Student: The target is an mRNA interferase from Paenibacillaceae, with this sequence: MAQIIDWLQTERTIQRGELYLCDLPAERGSVQSKYRPVIILQNNTGNRHSPTTLIAPLTRQNKPLPTHVHLREGIAGLLYDSHVLCEQIRTIDKSCLAKYIGKIDFDTEEFRNIEKSILISLGFK

The starting minibinder is: GDDAELYMEEIKKEVEEIYKKYPKKDKKLEKLLKDFFKNPDKDVKKAIKIYRKIIKRLFKLLQ

The predicted pose of the binder on its target:
Amino acid sequence: MAQIIDWLQTERTIQRGELYLCDLPAERGSVQSKYRPVIILQNNTGNRHSPTTLIAPLTRQNKPLPTHVHLREGIAGLLYDSHVLCEQIRTIDKSCLAKYIGKIDFDTEEFRNIEKSILISLGFK
Amino acid sequence: GDDAELYMEEIKKEVEEIYKKYPKKDKKLEKLLKDFFKNPDKDVKKAIKIYRKIIKRLFKLLQ
Repeated sequence: MAQIIDWLQTERTIQRGELYLCDLPAERGSVQSKYRPVIILQNNTGNRHSPTTLIAPLTRQNKPLPTHVHLREGIAGLLYDSHVLCEQIRTIDKSCLAKYIGKIDFDTEEFRNIEKSILISLGFK
Repeated sequence: GDDAELYMEEIKKEVEEIYKKYPKKDKKLEKLLKDFFKNPDKDVKKAIKIYRKIIKRLFKLLQ
């Protein structure tokens, strides 16, 4: 797969809609961090100028909720069926991003569903 | 869920591609590539740490 070389040859800042394998810090008494895919949600001005970004994690576990968005295996380079947990938006340091997976295009139903689920999570109608 | 192992085959393929295409004029990158290929398959966290150093170094070299 030649995509990593092409990706590296572009001007690289992280961009909204990209998916990364991410080293997420351990939660509540867990002894180890976990690697999980995340989607970048922060606007690109913030992505260019801040050491941090905003993400939502993905999980392979299917729990149907209005704030979870299904992404079928193969979308944007995902290797497994995944669900974006839009209610778990959090700030991370960019150094937690370990590996580029791919990007969801803004003009797709998947991305529109993610935006809707974020609004639901934040209490918008 | 820890998804690191699930992406290891893709990481290995990417490192192999880097080795094929940018092999030998940078001592730091060559050392990192050797370290990656010497790492046992079961040490996924170490593999990812080396992978990240490879990507960072290669990005610098391509600027």

Tutor: All the structures and binding outcomes we discuss are computed predictions, not laboratory measurements.

Student: The first step is Tyr7Ala. What does it do?

Tutor: Tyr7, in the binder's first helix, nestles against the target's Leu21, Leu79, Lys99 and Ile101. The variant is a far poorer predicted binder than the start, which remains the current lead. It cannot be placed reliably on the target, probably because a methyl group leaves this largely hydrophobic patch unfilled.

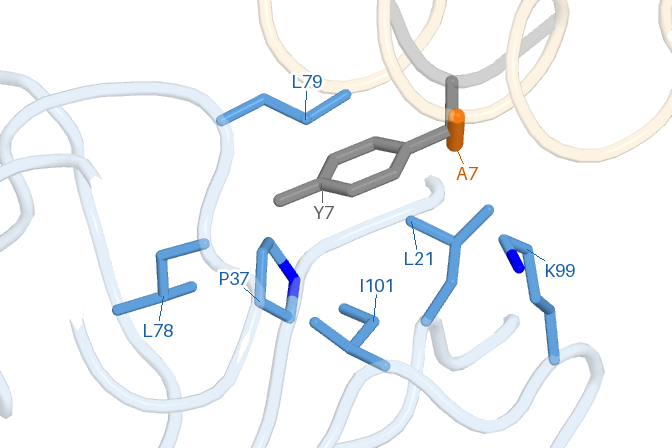
Tyr7Ala laid onto the starting pose, with the old side chain gray, the new one orange, and target residues including Leu21, Leu79 and Ile101 blue. Here and below, any dashes link polar atoms that lie close in one sampled model; the text follows the consensus of the predictions, so the two can differ.

Student: What about Tyr51Gln?

Tutor: Tyr51, in the binder's third helix, lies against target Lys99. Glutamine makes a much poorer predicted binder. It holds no lasting contact with the target, which suggests that the ring supplies a broad surface for the lysine's hydrocarbon stem.

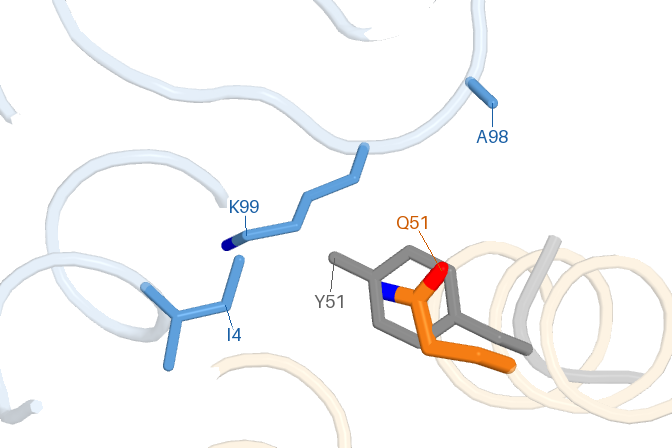
Tyr51Gln with target Ile4, Ala98 and Lys99.

Student: And Glu10Gln, in the first helix?

Tutor: Glu10 touches target Lys99 and forms a salt bridge with it. Predicted binding is about the same, so the replacement is not kept. Glutamine still touches the lysine, and the charge pairing appears dispensable.

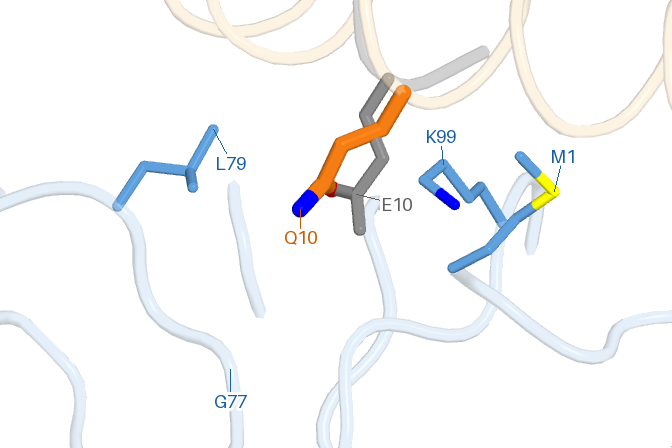
Glu10Gln with target Leu79 and Lys99.

Student: What happens with Gly1Glu?

Tutor: Gly1, in the binder's opening loop, only grazes target Lys34, Tyr35 and Arg36. This variant is a better predicted binder and becomes the current lead. Glu1 meets target Arg36 and Thr59, hydrogen-bonds to Thr59 and the Arg60 backbone, and forms a salt bridge with Arg60. Binder Asp2, Lys45 and Arg52 also gain contacts. The carboxylate probably fastens the loop to this basic patch.

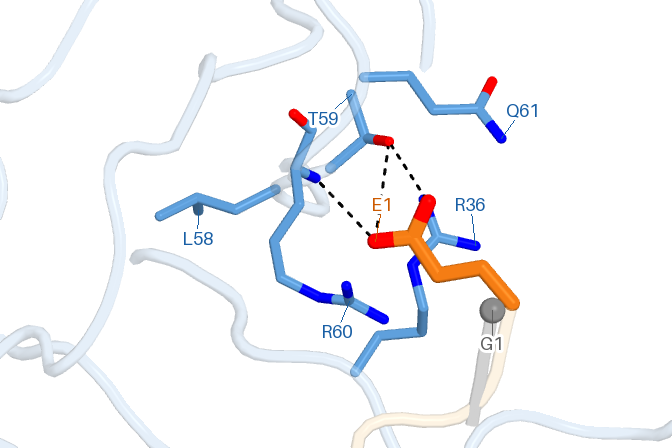
Gly1Glu with target Arg36, Thr59 and Arg60.

Student: How does Ala4Phe fare?

Tutor: Ala4, early in the first helix, rests against target Tyr35. With phenylalanine, the design is a far poorer predicted binder than the current lead. The ring still touches Tyr35, but binder Lys45 loses that tyrosine, and binder Glu1 and Arg52 lose target Arg36 and Asp23, respectively. The added bulk may disturb a close fit.

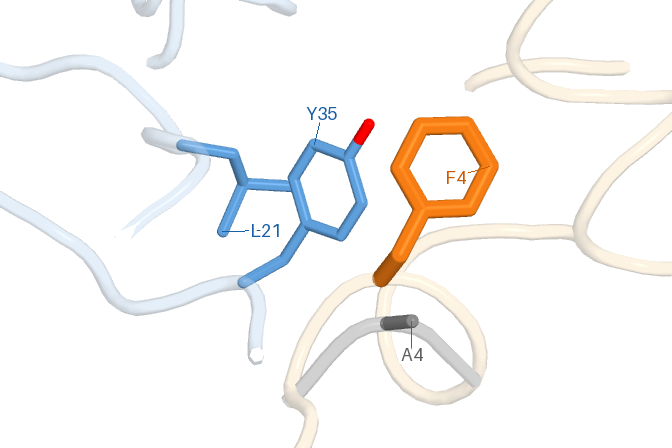
Ala4Phe with target Leu21 and Tyr35.

Student: What about Lys21Ile, farther along that helix?

Tutor: Lys21 touches target Met1. The variant is a comparable predicted binder, and the current lead stays. Isoleucine meets target Ile5 instead, while binder Leu62 loses target Gln9, so this looks like an even trade of peripheral contacts.

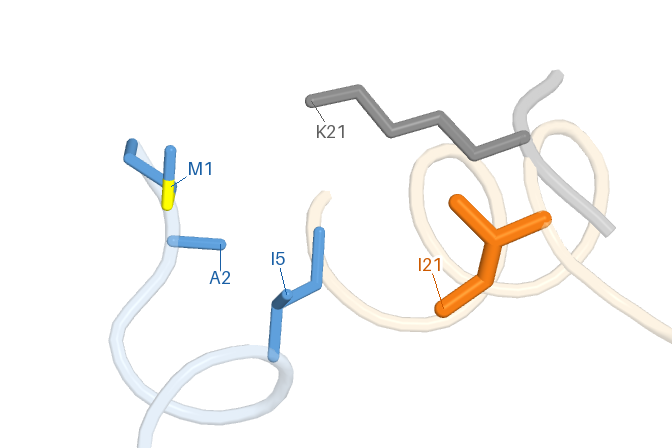
Lys21Ile with target Met1, Ala2 and Ile5.

Student: And Leu62Ala?

Tutor: Leu62, at the end of the third helix, lies against target Leu8 and Gln9. Predicted binding hardly changes, and leucine is retained. Alanine has no persistent contact, but binder Phe59 picks up target Trp7, which may compensate in this particular design.

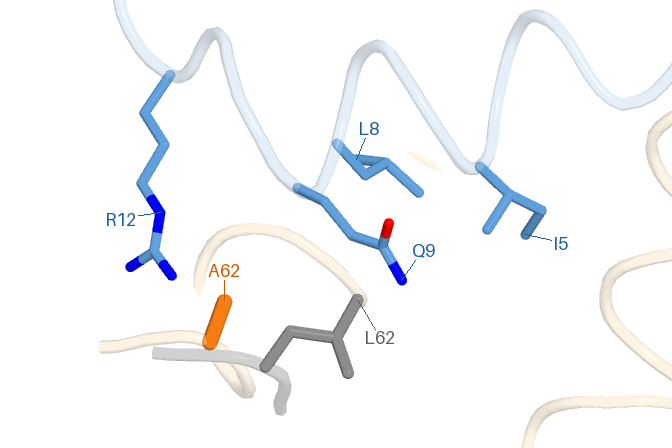
Leu62Ala with target Leu8, Gln9 and Arg12.

Student: What does Asp2Ala do in the opening loop?

Tutor: Asp2 touches target Lys34 and hydrogen-bonds to the backbone of target Tyr35. The result is a poorer predicted binder. Alanine merely brushes target Arg60, and binder Glu1 loses its hydrogen bonds to target Thr59 and Arg60. Asp2 therefore seems to help position its neighbor as well as making its own contacts.

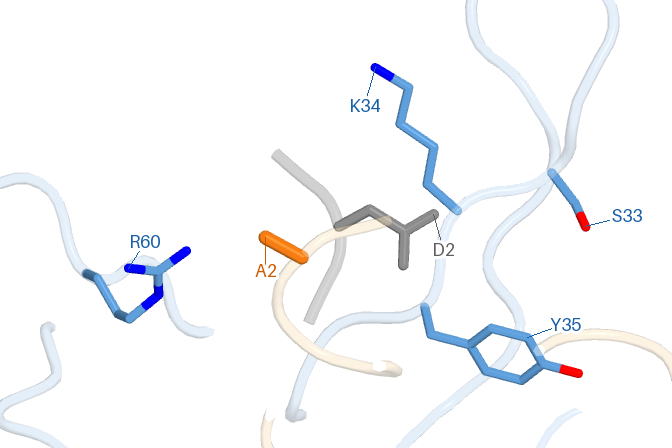
Asp2Ala with target Lys34, Tyr35 and Arg60.

Student: How about Leu6Ala?

Tutor: Leu6, in the first helix, sits against target Arg60 and Tyr80. Shortening it gives a poorer predicted binder. Alanine keeps Tyr80 but no longer reaches Arg60, and binder Arg52 and Leu62 lose contacts too. Leucine's length probably lets it span both target residues.

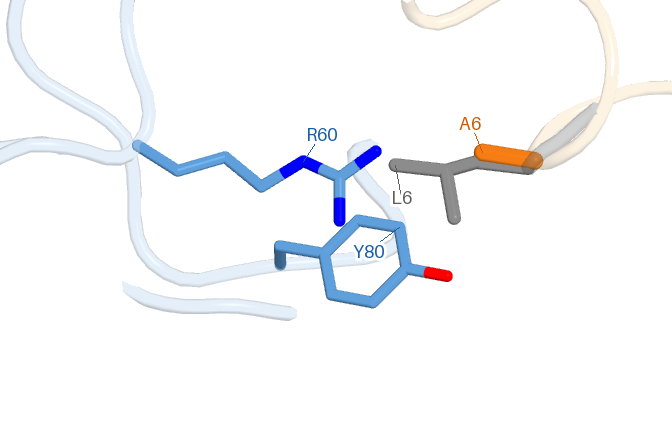
Leu6Ala with target Arg60 and Tyr80.

Student: What comes of Glu1Tyr?

Tutor: Glu1 engages target Arg36, Thr59 and Arg60. The tyrosine variant is a poorer predicted binder, so glutamate stays. The ring only skims the basic patch, without the hydrogen bonds or salt bridge. What this site rewards is apparently the carboxylate, rather than size alone.

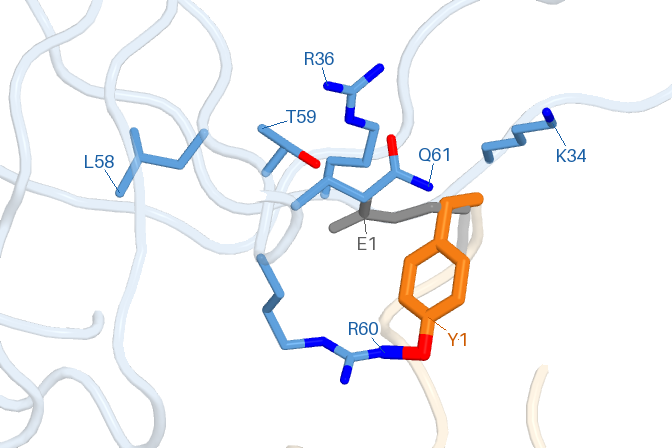
Glu1Tyr with target Lys34, Arg36, Thr59 and Arg60.

Student: And Glu14Gln?

Tutor: Glu14, in the first helix, touches target Ile4 and forms a salt bridge with target Lys99. Glutamine gives a better predicted binder, so the current lead now carries Gly1Glu+Glu14Gln. Gln14 gives up both old contacts and lies against target Trp7, as do binder Glu17 and Ile18. Binder Tyr7 gains target Pro37, while binder Glu10 loses target Leu79 and binder Arg52 loses target Asp23. A neutral amide may sit more comfortably beside the indole ring, letting the helix settle against it.

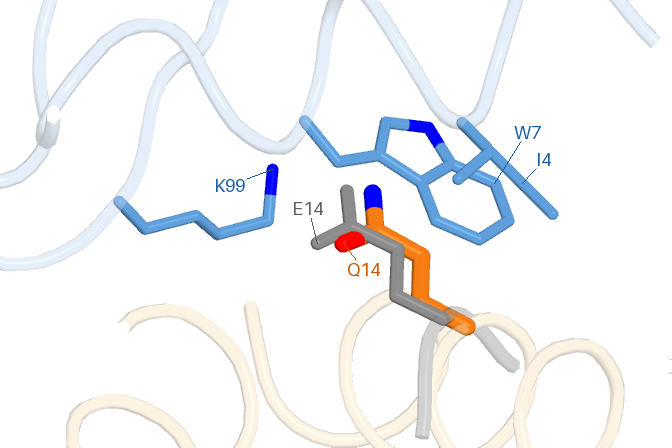
Glu14Gln with target Ile4, Trp7 and Lys99.

Student: What does Asp2Glu change?

Tutor: Asp2 still contacts target Lys34 and the Tyr35 backbone. The variant is about as good a predicted binder as the current lead and is not adopted. Glutamate preserves both interactions and also leans on Tyr35, so either acidic side chain seems to serve.

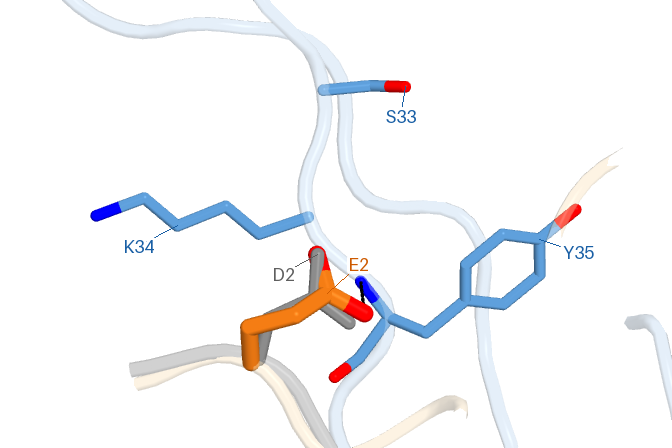
Asp2Glu with target Ser33, Lys34 and Tyr35.

Student: What about Lys56Leu, in the third helix?

Tutor: Lys56 lies against target Glu11 in a salt bridge. This step yields a poorer predicted binder. Leucine finds no stable partner, presumably because a shorter, uncharged side chain has little to offer that carboxylate.

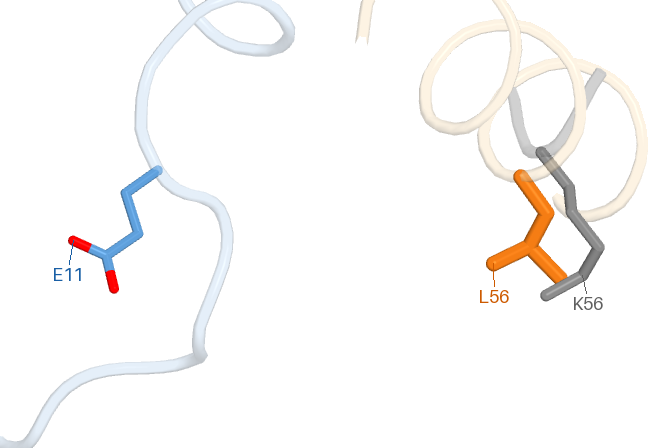
Lys56Leu with target Glu11.

Student: How does Glu10Val fare?

Tutor: Glu10 retains its contact and salt bridge with target Lys99. Valine makes a similar predicted binder, leaving the current lead in place. It touches target Leu79 as well as Lys99, so a small hydrophobic group appears to fit without adding much.

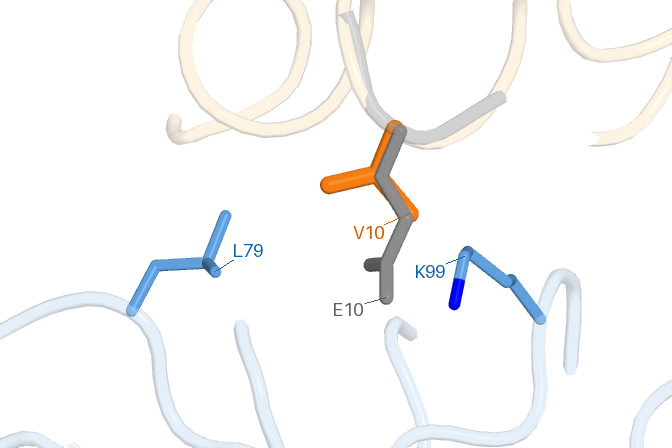
Glu10Val with target Leu79 and Lys99.

Student: And Glu10Asp?

Tutor: This shortens the acid paired with target Lys99. Predicted binding is essentially level, and glutamate stays. Aspartate keeps the contact and the salt bridge, perhaps because the flexible lysine adapts to its reach.

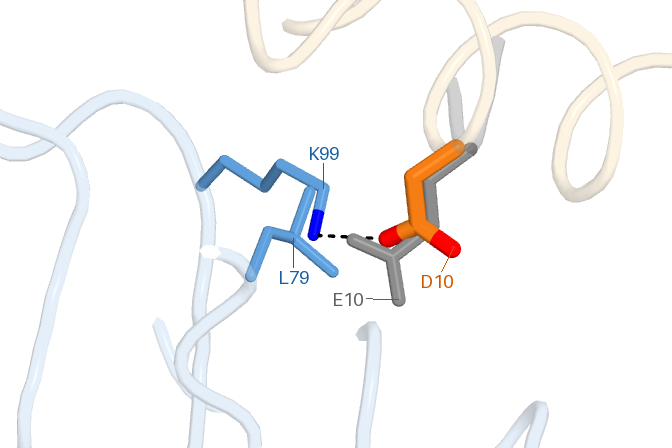
Glu10Asp with target Leu79 and Lys99.

Student: What about Glu10Ser?

Tutor: Here a small, neutral residue replaces that partner of target Lys99. The variant is neither a better nor a poorer predicted binder to any clear degree, and is not kept. Serine hydrogen-bonds to the lysine. Together with glutamine, valine and aspartate, it suggests that neither charge nor length is critical here.

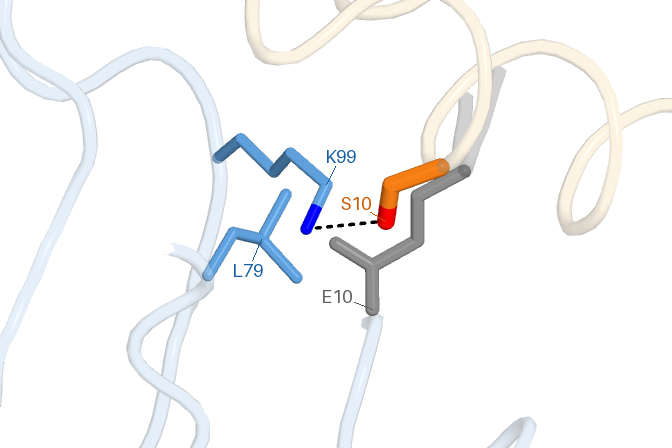
Glu10Ser with target Leu79 and Lys99.

Student: What does Leu62Ala do now that the binder has Gln14?

Tutor: In the current lead, Leu62 makes only glancing contact with target Leu8. This time the variant is a far poorer predicted binder. Alanine faintly brushes target Met1, Ala2, Ile5 and Arg12. Binder Tyr7 loses target Pro37, binder Lys56 loses its packing with target Glu11, and binder Arg52 trades a hydrogen bond to the target's Leu97 backbone for a salt bridge with target Asp23. The leucine's own contacts don't explain so large an effect, though the scattered changes may reflect a shifted pose.

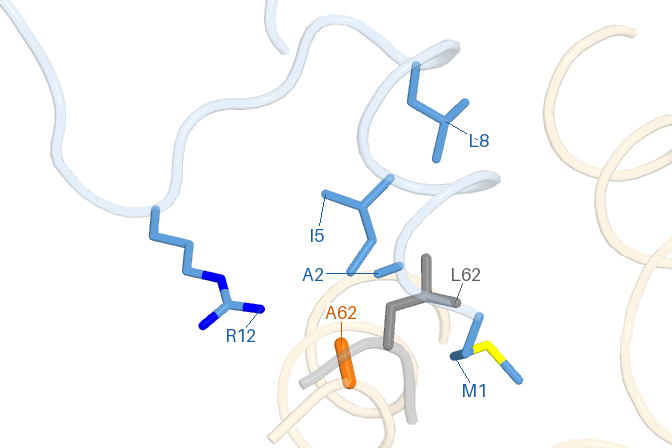
Leu62Ala with target Met1, Ala2, Ile5, Leu8 and Arg12.

Student: What happens with Phe59Arg?

Tutor: Phe59, in the third helix, covers target Leu8, Glu11 and Arg12. Arginine makes a much poorer predicted binder. It keeps Leu8 and hydrogen-bonds to the target's Gln9 backbone, but loses Glu11 and Arg12, and binder Lys56 no longer lies against Glu11. A flat, nonpolar ring probably suits this surface better than a positive charge near Arg12.

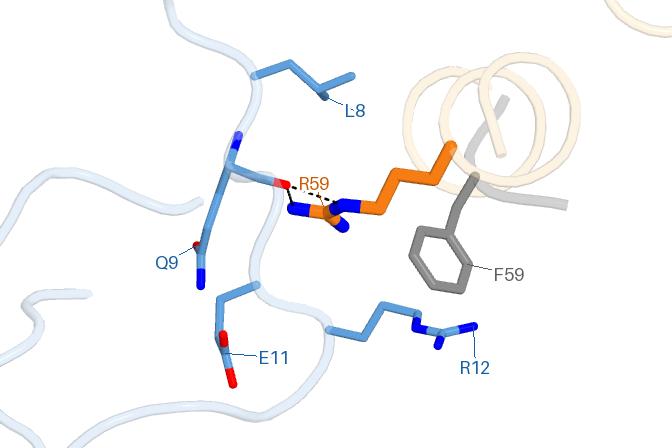
Phe59Arg with target Leu8, Gln9, Glu11 and Arg12.

Student: And Tyr51Arg?

Tutor: Tyr51 still rests on target Lys99. The variant is a far poorer predicted binder. Yet arginine keeps that contact, forms a salt bridge with target Glu11 and hydrogen-bonds to the target's Ala98 backbone, so the contacts alone don't account for the result. Since glutamine also fares badly, the aromatic ring itself may matter, perhaps by supporting the binder's shape.

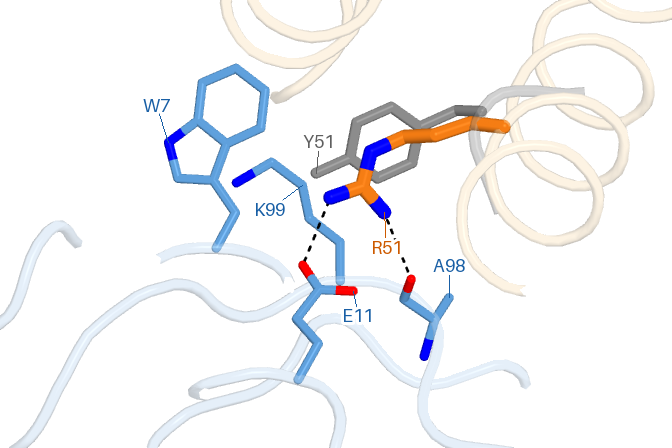
Tyr51Arg with target Trp7, Glu11, Ala98 and Lys99.

Student: Which design comes out best overall?

Tutor: The one carrying Gly1Glu+Glu14Gln, a far better predicted binder than the start, with a confidently modelled interface. Its sequence is: EDDAELYMEEIKKQVEEIYKKYPKKDKKLEKLLKDFFKNPDKDVKKAIKIYRKIIKRLFKLLQ

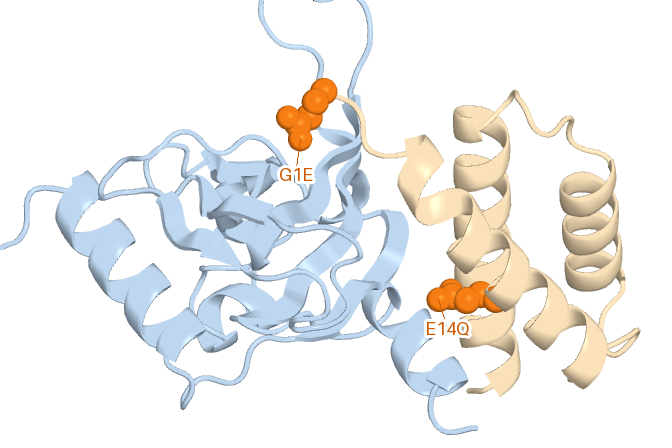
The whole final complex, with the target pale blue, the binder pale orange, and the side chains of Gly1Glu+Glu14Gln as orange spheres.

Student: So what does this target want from a binder?

Tutor: The predictions favor an acidic opening loop against the target's Lys34, Arg36 and Arg60, with glutamate at binder position 1 and either acid at position 2. Binder Asp3 also pairs with Arg60, though no step tests it.

In the binder's first helix, they favor a small Ala4 beside target Tyr35, Leu6 spanning target Arg60 and Tyr80, and Tyr7 on the hydrophobic patch around target Leu21. Neutral Gln14 is preferred to glutamate near target Trp7. In the third helix, they favor aromatic Tyr51 on target Lys99, positive Lys56 opposite target Glu11, and Phe59 over target Leu8 and Arg12. Binder positions 10 and 21 tolerate the replacements tried.

They argue against large rings at binder positions 1 and 4, alanine at 2, 6 or 7, leucine at 56, and trading the rings at 51 or 59 for flexible polar side chains. They also favor keeping binder Leu62, whose shortening is tolerated alongside Glu14 but greatly weakens predicted binding alongside Gln14.